Shaping a minibinder against the KH-like domain of Der

The surface this binder covers on the KH-like domain of the GTPase Der, from Aromatoleum aromaticum, runs from a helix across strands to neighbouring loops. It mixes positively charged side chains with exposed hydrophobic ones.

Target sequence: VNLSTPRLTRTMQAALAKQAPPRHGVFRPKMRYAHQGGNNPPVVVIHGAALDHVPTSYVRYLERTFMEAFKLQGTPLRIQFRTAH

The binder has 80 residues and meets this surface with two helices.

Starting design: YYREIRRIFAAFMAEFERDNEQENREIRAAGGDRRGIAEIHAKYDAIDAASDEDFMEKLEADDAERNRREALRQGRPPPQ

Here is the predicted structure of the unmutated complex.
Amino acid sequence: VNLSTPRLTRTMQAALAKQAPPRHGVFRPKMRYAHQGGNNPPVVVIHGAALDHVPTSYVRYLERTFMEAFKLQGTPLRIQFRTAH
Amino acid sequence: YYREIRRIFAAFMAEFERDNEQENREIRAAGGDRRGIAEIHAKYDAIDAASDEDFMEKLEADDAERNRREALRQGRPPPQ
């Protein structure tokens, strides 16, 4: 499956607007863009800041969002974070 | 075409890293002042939103060009 960067990023932006990730301390998780990092299974790599503390429940929310948006029901999808320091 | 997309990402990431480092510096300097931290968050939210909009414009342009090239390679008319 091919998941283009602008489509992934727009989908991510919509998910964030619908439900923001929980804060951890005074630094907020920031998710800036998403791209496909692999196939079989599809891997969505999200780049941003302060992503080390995103709870598993929010990761599952993102997974559901991507799976529904790209019609991947029945296909596992993985999310990886890349955090700037 | 891979070089162009890499340059778009590199420029965005450099801007992001600079802005993120500056925001973190300002938050640390605020010393737990919750009102000051909220103002810093609002300031950098606006900066980030402008950077994101510019980046998305470039990504969408690159994606359209990539689709045009793929259609030509396959002998199809490019999308308008």

All structures and binding outcomes here are computed, with no measurements behind them. Each candidate makes swaps in the current lead, the best binder so far, and they carry forward only if it takes over.

Problem: The first candidate has alanine in place of Phe16, which rests against target Arg32, Gly48, Ala49 and Ala84, and aspartate in place of Glu17, which has no steady contact. How would it fare?

Solution: Likely on par with the start, which stays the current lead. Ala16 only grazes target Arg32, and Asp17 brushes Ala84 and His85. A new salt bridge from binder Glu23 to target Arg28 may offset the lost packing.

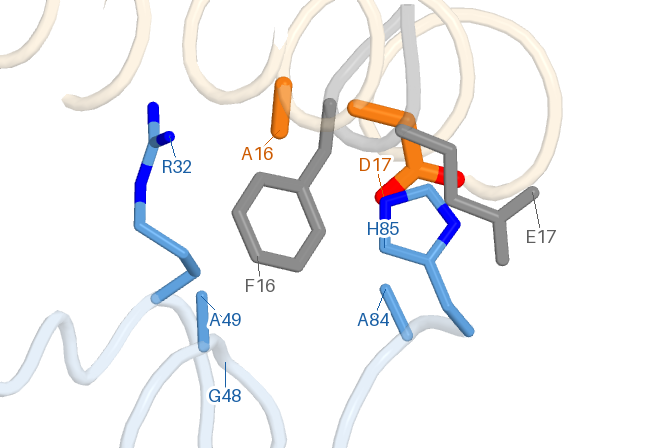
Alanine in place of Phe16 and aspartate in place of Glu17, with old side chains gray, new ones orange and target Arg32, Gly48, Ala49, Ala84 and His85 blue. Throughout, dashed lines are the polar contacts of just the one model drawn; the text goes by what most predictions agree on, which may be fewer bonds.

Problem: Imagine serine in place of that same Phe16, plus glutamine in place of Met56, which lies against target Pro6, Thr9 and Arg10. How would affinity compare?

Solution: Predicted affinity is roughly unchanged. Ser16 hydrogen-bonds to target Arg32, and Gln56 to the backbone of Pro6 while still touching Arg10. Polar bonds may be making up for lost hydrophobic contact.

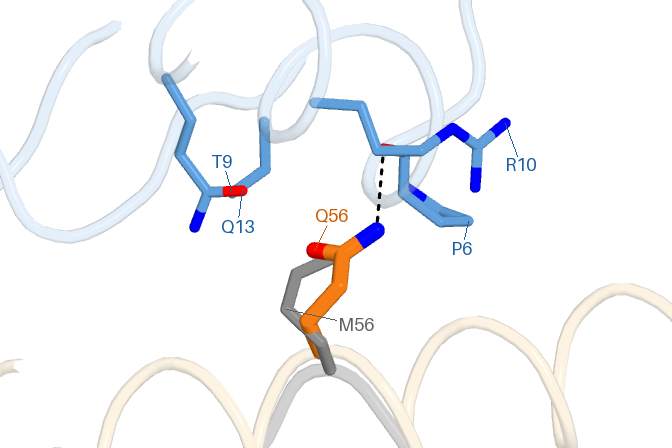
Glutamine in place of Met56, with target Pro6, Thr9 and Arg10.

Problem: Binder Phe12 touches target Arg32 and Tyr33, while Asp48 pairs with target Lys30 and Arg32. With tryptophan in place of Phe12 and glutamate in place of Asp48, how well does the candidate bind?

Solution: About as well as before, by prediction. Both positions keep their partners, plausibly because a ring stays a ring and an acid stays an acid.

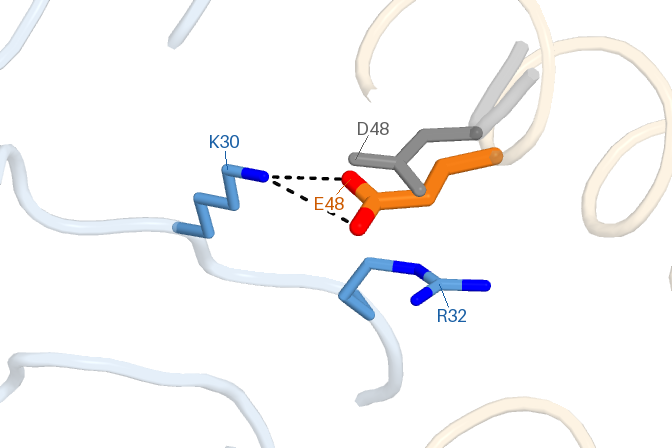
Glutamate in place of Asp48, with target Lys30 and Arg32.

Problem: Would arginine in place of Glu21, which has no steady target contact, make binding worse or better?

Solution: Neither, as modelled. Arg21 only skims target His85, apparently too lightly to matter here.

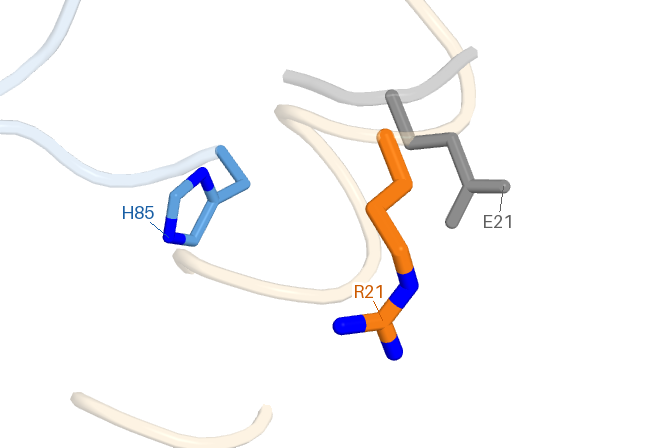
Arginine in place of Glu21, with target His85.

Problem: Binder Glu23 and Glu60 form salt bridges with target Lys30 and Arg10, respectively. Is tyrosine in place of Glu23, with glutamine in place of Glu60, harmful or helpful?

Solution: Harmful, by prediction. The candidate cannot be placed reliably on the target, so its contacts are unknown. Removing acids that face positive charges is a plausible cause, though neither swap is isolated.

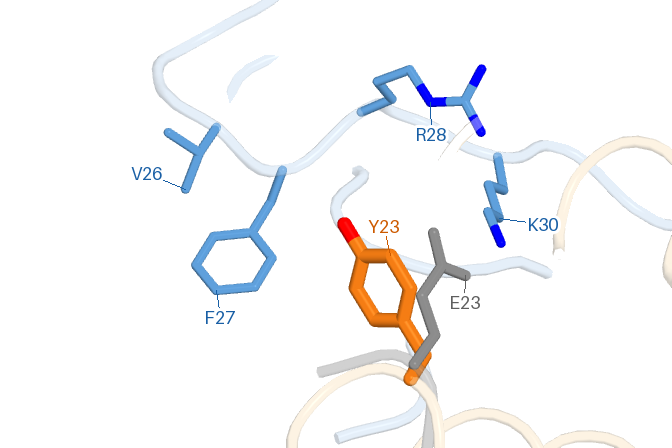
Tyrosine in place of Glu23, laid onto the earlier design's pose, with target Arg28 and Lys30.

Problem: What does isoleucine in place of Phe9, which leans on target Tyr33, do to affinity?

Solution: Predicted affinity increases, and this becomes the current lead. Ile9 still touches Tyr33. Binder Phe16, Glu17 and Glu23 gain contacts with target Lys30, Ala84 and Arg28, respectively, while Ile37 leaves target Val26. The smaller side chain may let the helix settle differently.

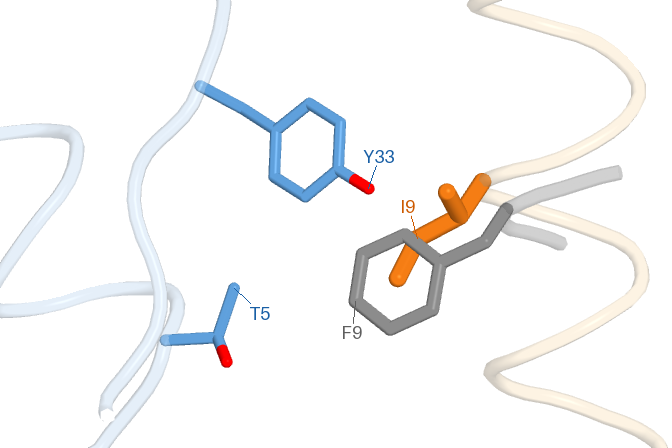
Isoleucine in place of Phe9, with target Thr5 and Tyr33.

Problem: Were the binder to carry glutamate in place of Ile5, which has no lasting target contact, how would it fare?

Solution: It is expected to bind better, and becomes the current lead. Glu5 only brushes target Thr5 and Pro6, so the contacts do not explain the gain.

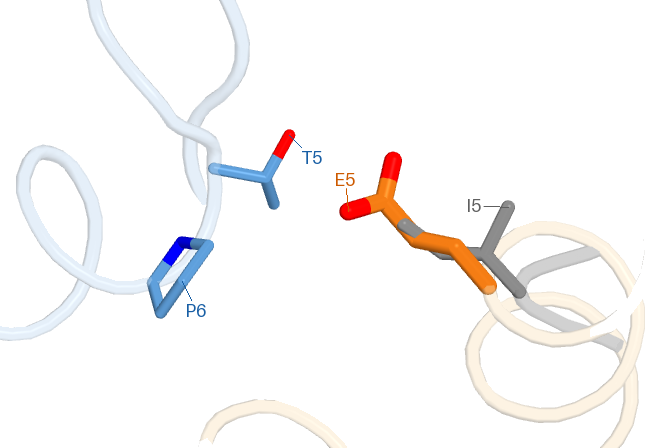
Glutamate in place of Ile5, with target Thr5 and Pro6.

Problem: Picture leucine in place of Met56, which covers target Pro6, Thr9 and Arg10, and glycine in place of Arg76, a loop residue off the interface. How would affinity compare?

Solution: Predicted affinity is lower. Leu56 keeps the same partners and Gly76 has none, leaving the cause unclear.

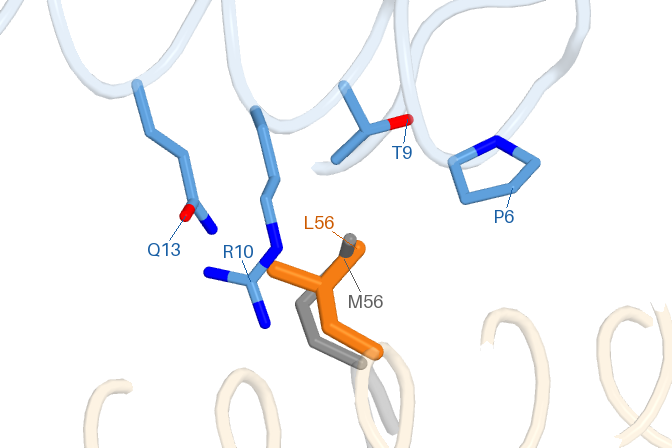
Leucine in place of Met56, with target Pro6, Thr9 and Arg10.

Problem: Binder Phe12 sits against target Arg32 and Tyr33, and Phe16 against Lys30, Arg32, Gly48 and Ala49. With aspartate in place of Phe12 and methionine in place of Phe16, how well does the candidate bind?

Solution: Far less well, by prediction. Asp12 pairs with target Arg32 but gives up Tyr33, and Met16 retains only Arg32 and Gly48. Binder Asp48 and Asp52 lose their bridges to Arg32, suggesting that the new acid competes for it while the packing thins.

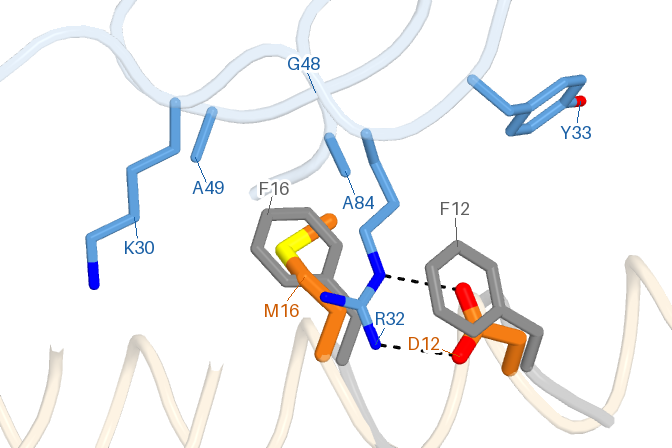
Aspartate in place of Phe12 and methionine in place of Phe16, with target Arg32, Tyr33 and Gly48.

Problem: Would aspartate in place of Tyr1 and arginine in place of Glu21, neither steadily touching the target, make binding worse or better?

Solution: Better, as modelled, and both swaps enter the current lead. Asp1 stays off the target, Arg21 grazes His85, and binder Asp48 gains a backbone hydrogen bond with target Arg32. Arg21 alone is neutral in the starting design, but the background differs here, so neither swap can claim the credit.

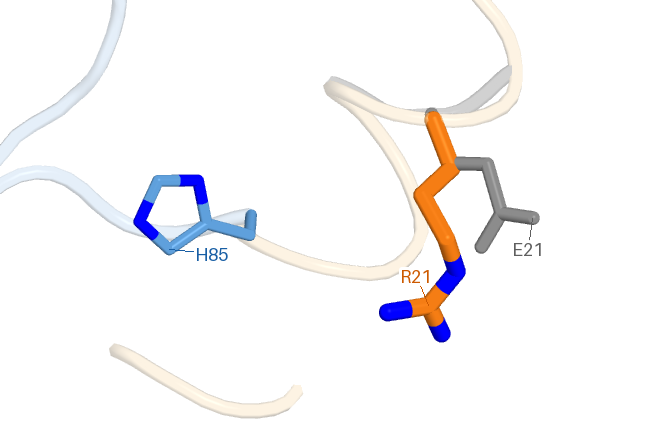
Arginine in place of Glu21, with target His85.

Problem: Is methionine in place of Asp52, a salt-bridge partner of target Arg32, harmful or helpful?

Solution: The prediction is roughly neutral. Met52 lies against target Gln13 and Arg32, perhaps trading charge pairing for packing, while binder Phe12 slips off target Tyr33.

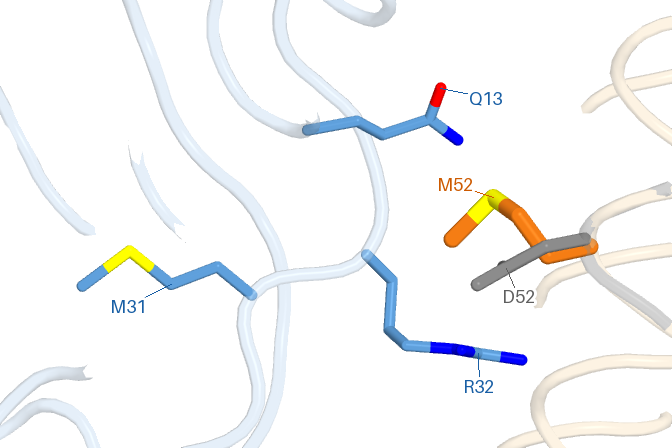
Methionine in place of Asp52, with target Gln13 and Arg32.

Problem: Binder Asn20 lightly touches target Lys30 and Ala49, and the binder's own Arg28 skims target Phe27. What does tyrosine in place of both Asn20 and Arg28 do to affinity?

Solution: Computed affinity shows no discernible change. Tyr20 presses on Lys30 and Ala49 and hydrogen-bonds to the backbone of target Arg28, while Tyr28 finds no partner. Contacts lost at target Val26 and Phe27 may cancel the gain.

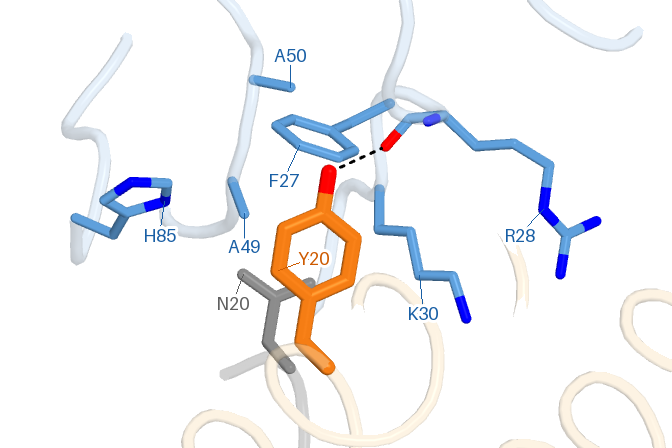
Tyrosine in place of Asn20, with target Arg28, Lys30 and Ala49.

Problem: How would the binder fare with tyrosine in place of Asp48, which bridges target Lys30 and Arg32, and serine in place of Gln74, which lies off the interface?

Solution: It is predicted to be on par with the current lead. Tyr48 rests against both positive side chains, which may compensate for the missing salt bridges.

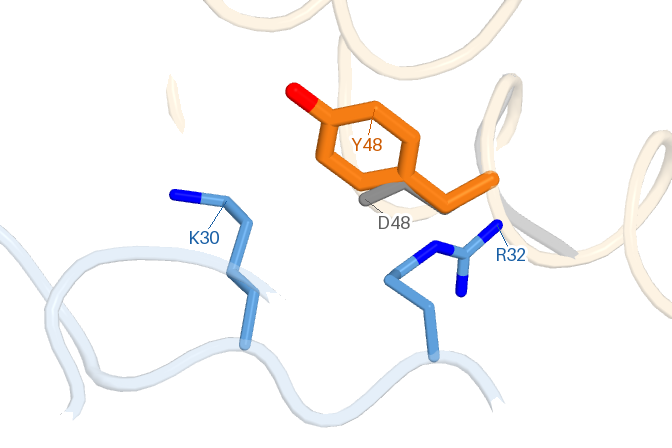
Tyrosine in place of Asp48, with target Lys30 and Arg32.

Problem: Imagine only threonine in place of Asp52, the acid paired with target Arg32. How would affinity compare?

Solution: Predicted affinity is comparable. Thr52 hydrogen-bonds to Arg32, suggesting, as methionine does, that this position can manage without a charge.

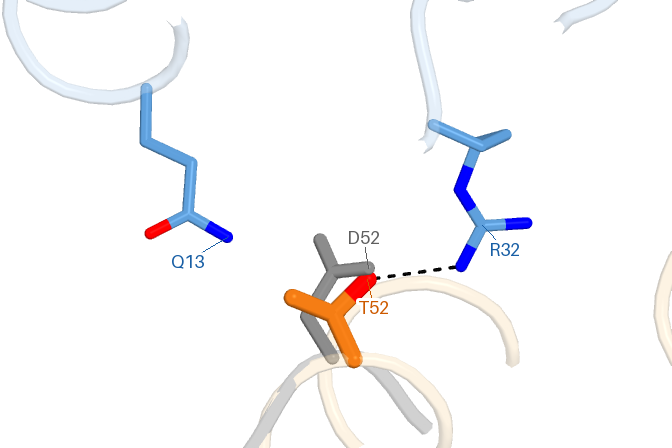
Threonine in place of Asp52, with target Gln13 and Arg32.

Problem: Binder Phe16 now covers target Arg32, Gly48 and Ala49, and Leu59 covers Thr5 and Pro6. With arginine in place of Phe16 and phenylalanine in place of Leu59, how well does the candidate bind?

Solution: Less well, by prediction. Phe59 keeps the same partners, but Arg16 brings a positive charge close to target Arg32. Repulsion is a reasonable suspect, since small neutral residues are tolerated here in earlier candidates, though the bulkier Phe59 may contribute.

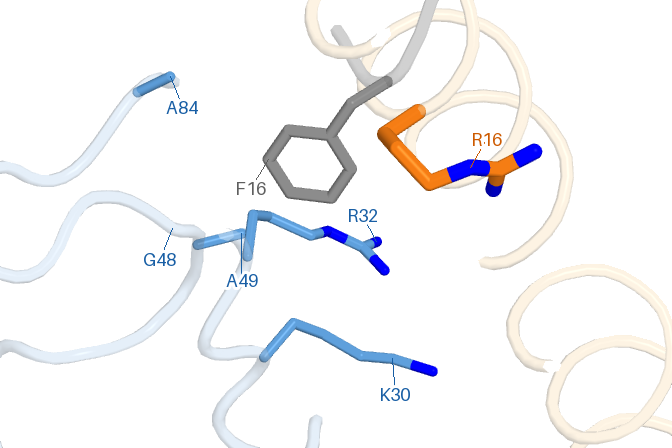
Arginine in place of Phe16, with target Arg32, Gly48 and Ala49.

Problem: Would serine in place of Ile27, which nestles against target Val26 and Phe27, make binding worse or better?

Solution: Neither, as modelled. Ser27 makes no steady contact, and binder His41 loses its hydrogen bond to the backbone of target Val26. This edge of the interface may contribute little.

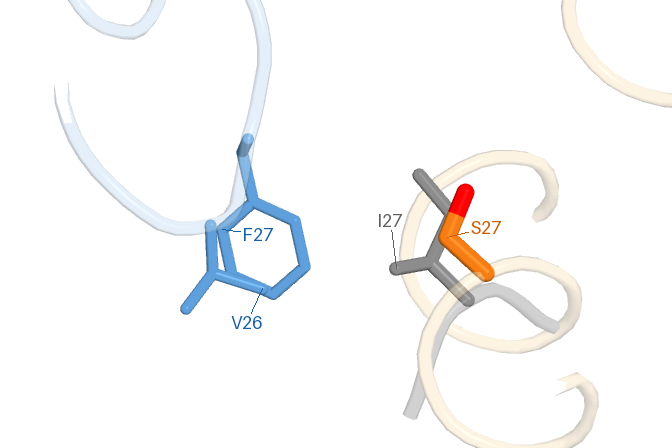
Serine in place of Ile27, with target Val26 and Phe27.

The best design overall carries aspartate in place of Tyr1, glutamate in place of Ile5, isoleucine in place of Phe9 and arginine in place of Glu21. It is predicted to bind far better than the start, with a confidently modelled interface.

Final design: DYREERRIIAAFMAEFERDNRQENREIRAAGGDRRGIAEIHAKYDAIDAASDEDFMEKLEADDAERNRREALRQGRPPPQ

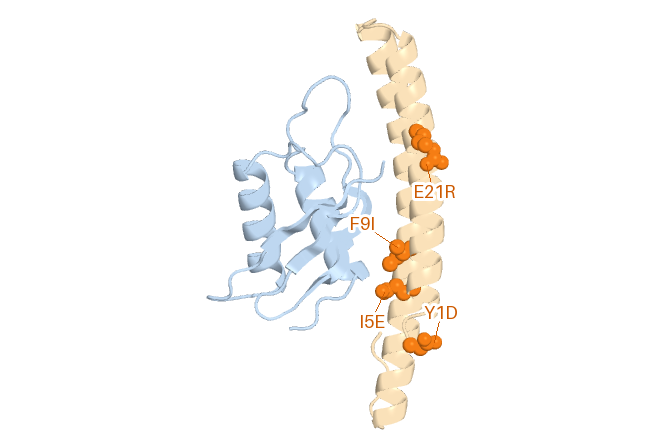
The final complex, with the target pale blue, the binder pale orange and side chains that differ from the start as orange spheres.

The predictions favor a hydrophobic centre over target Arg32 and Tyr33, built from binder Ile9, Phe12, Met13, Phe16 and Phe55. Isoleucine suits position 9 better than phenylalanine, position 12 seems to prefer a ring, and position 16 can be small. Binder Met56 and Leu59 cover the target helix around Pro6.

Around that centre, they favor acids facing positive charges: binder Glu23 with target Arg28 and Lys30, Asp45 with Arg28, and Glu60 with Arg10. Binder positions 48 and 52 each accept neutral side chains that still reach target Arg32, and Ile27 appears dispensable. The warnings all come from paired swaps, so they are tentative: avoid an acid at position 12, a positive charge at 16, neutralizing Glu23 and Glu60 together, and combining Leu56 with Gly76.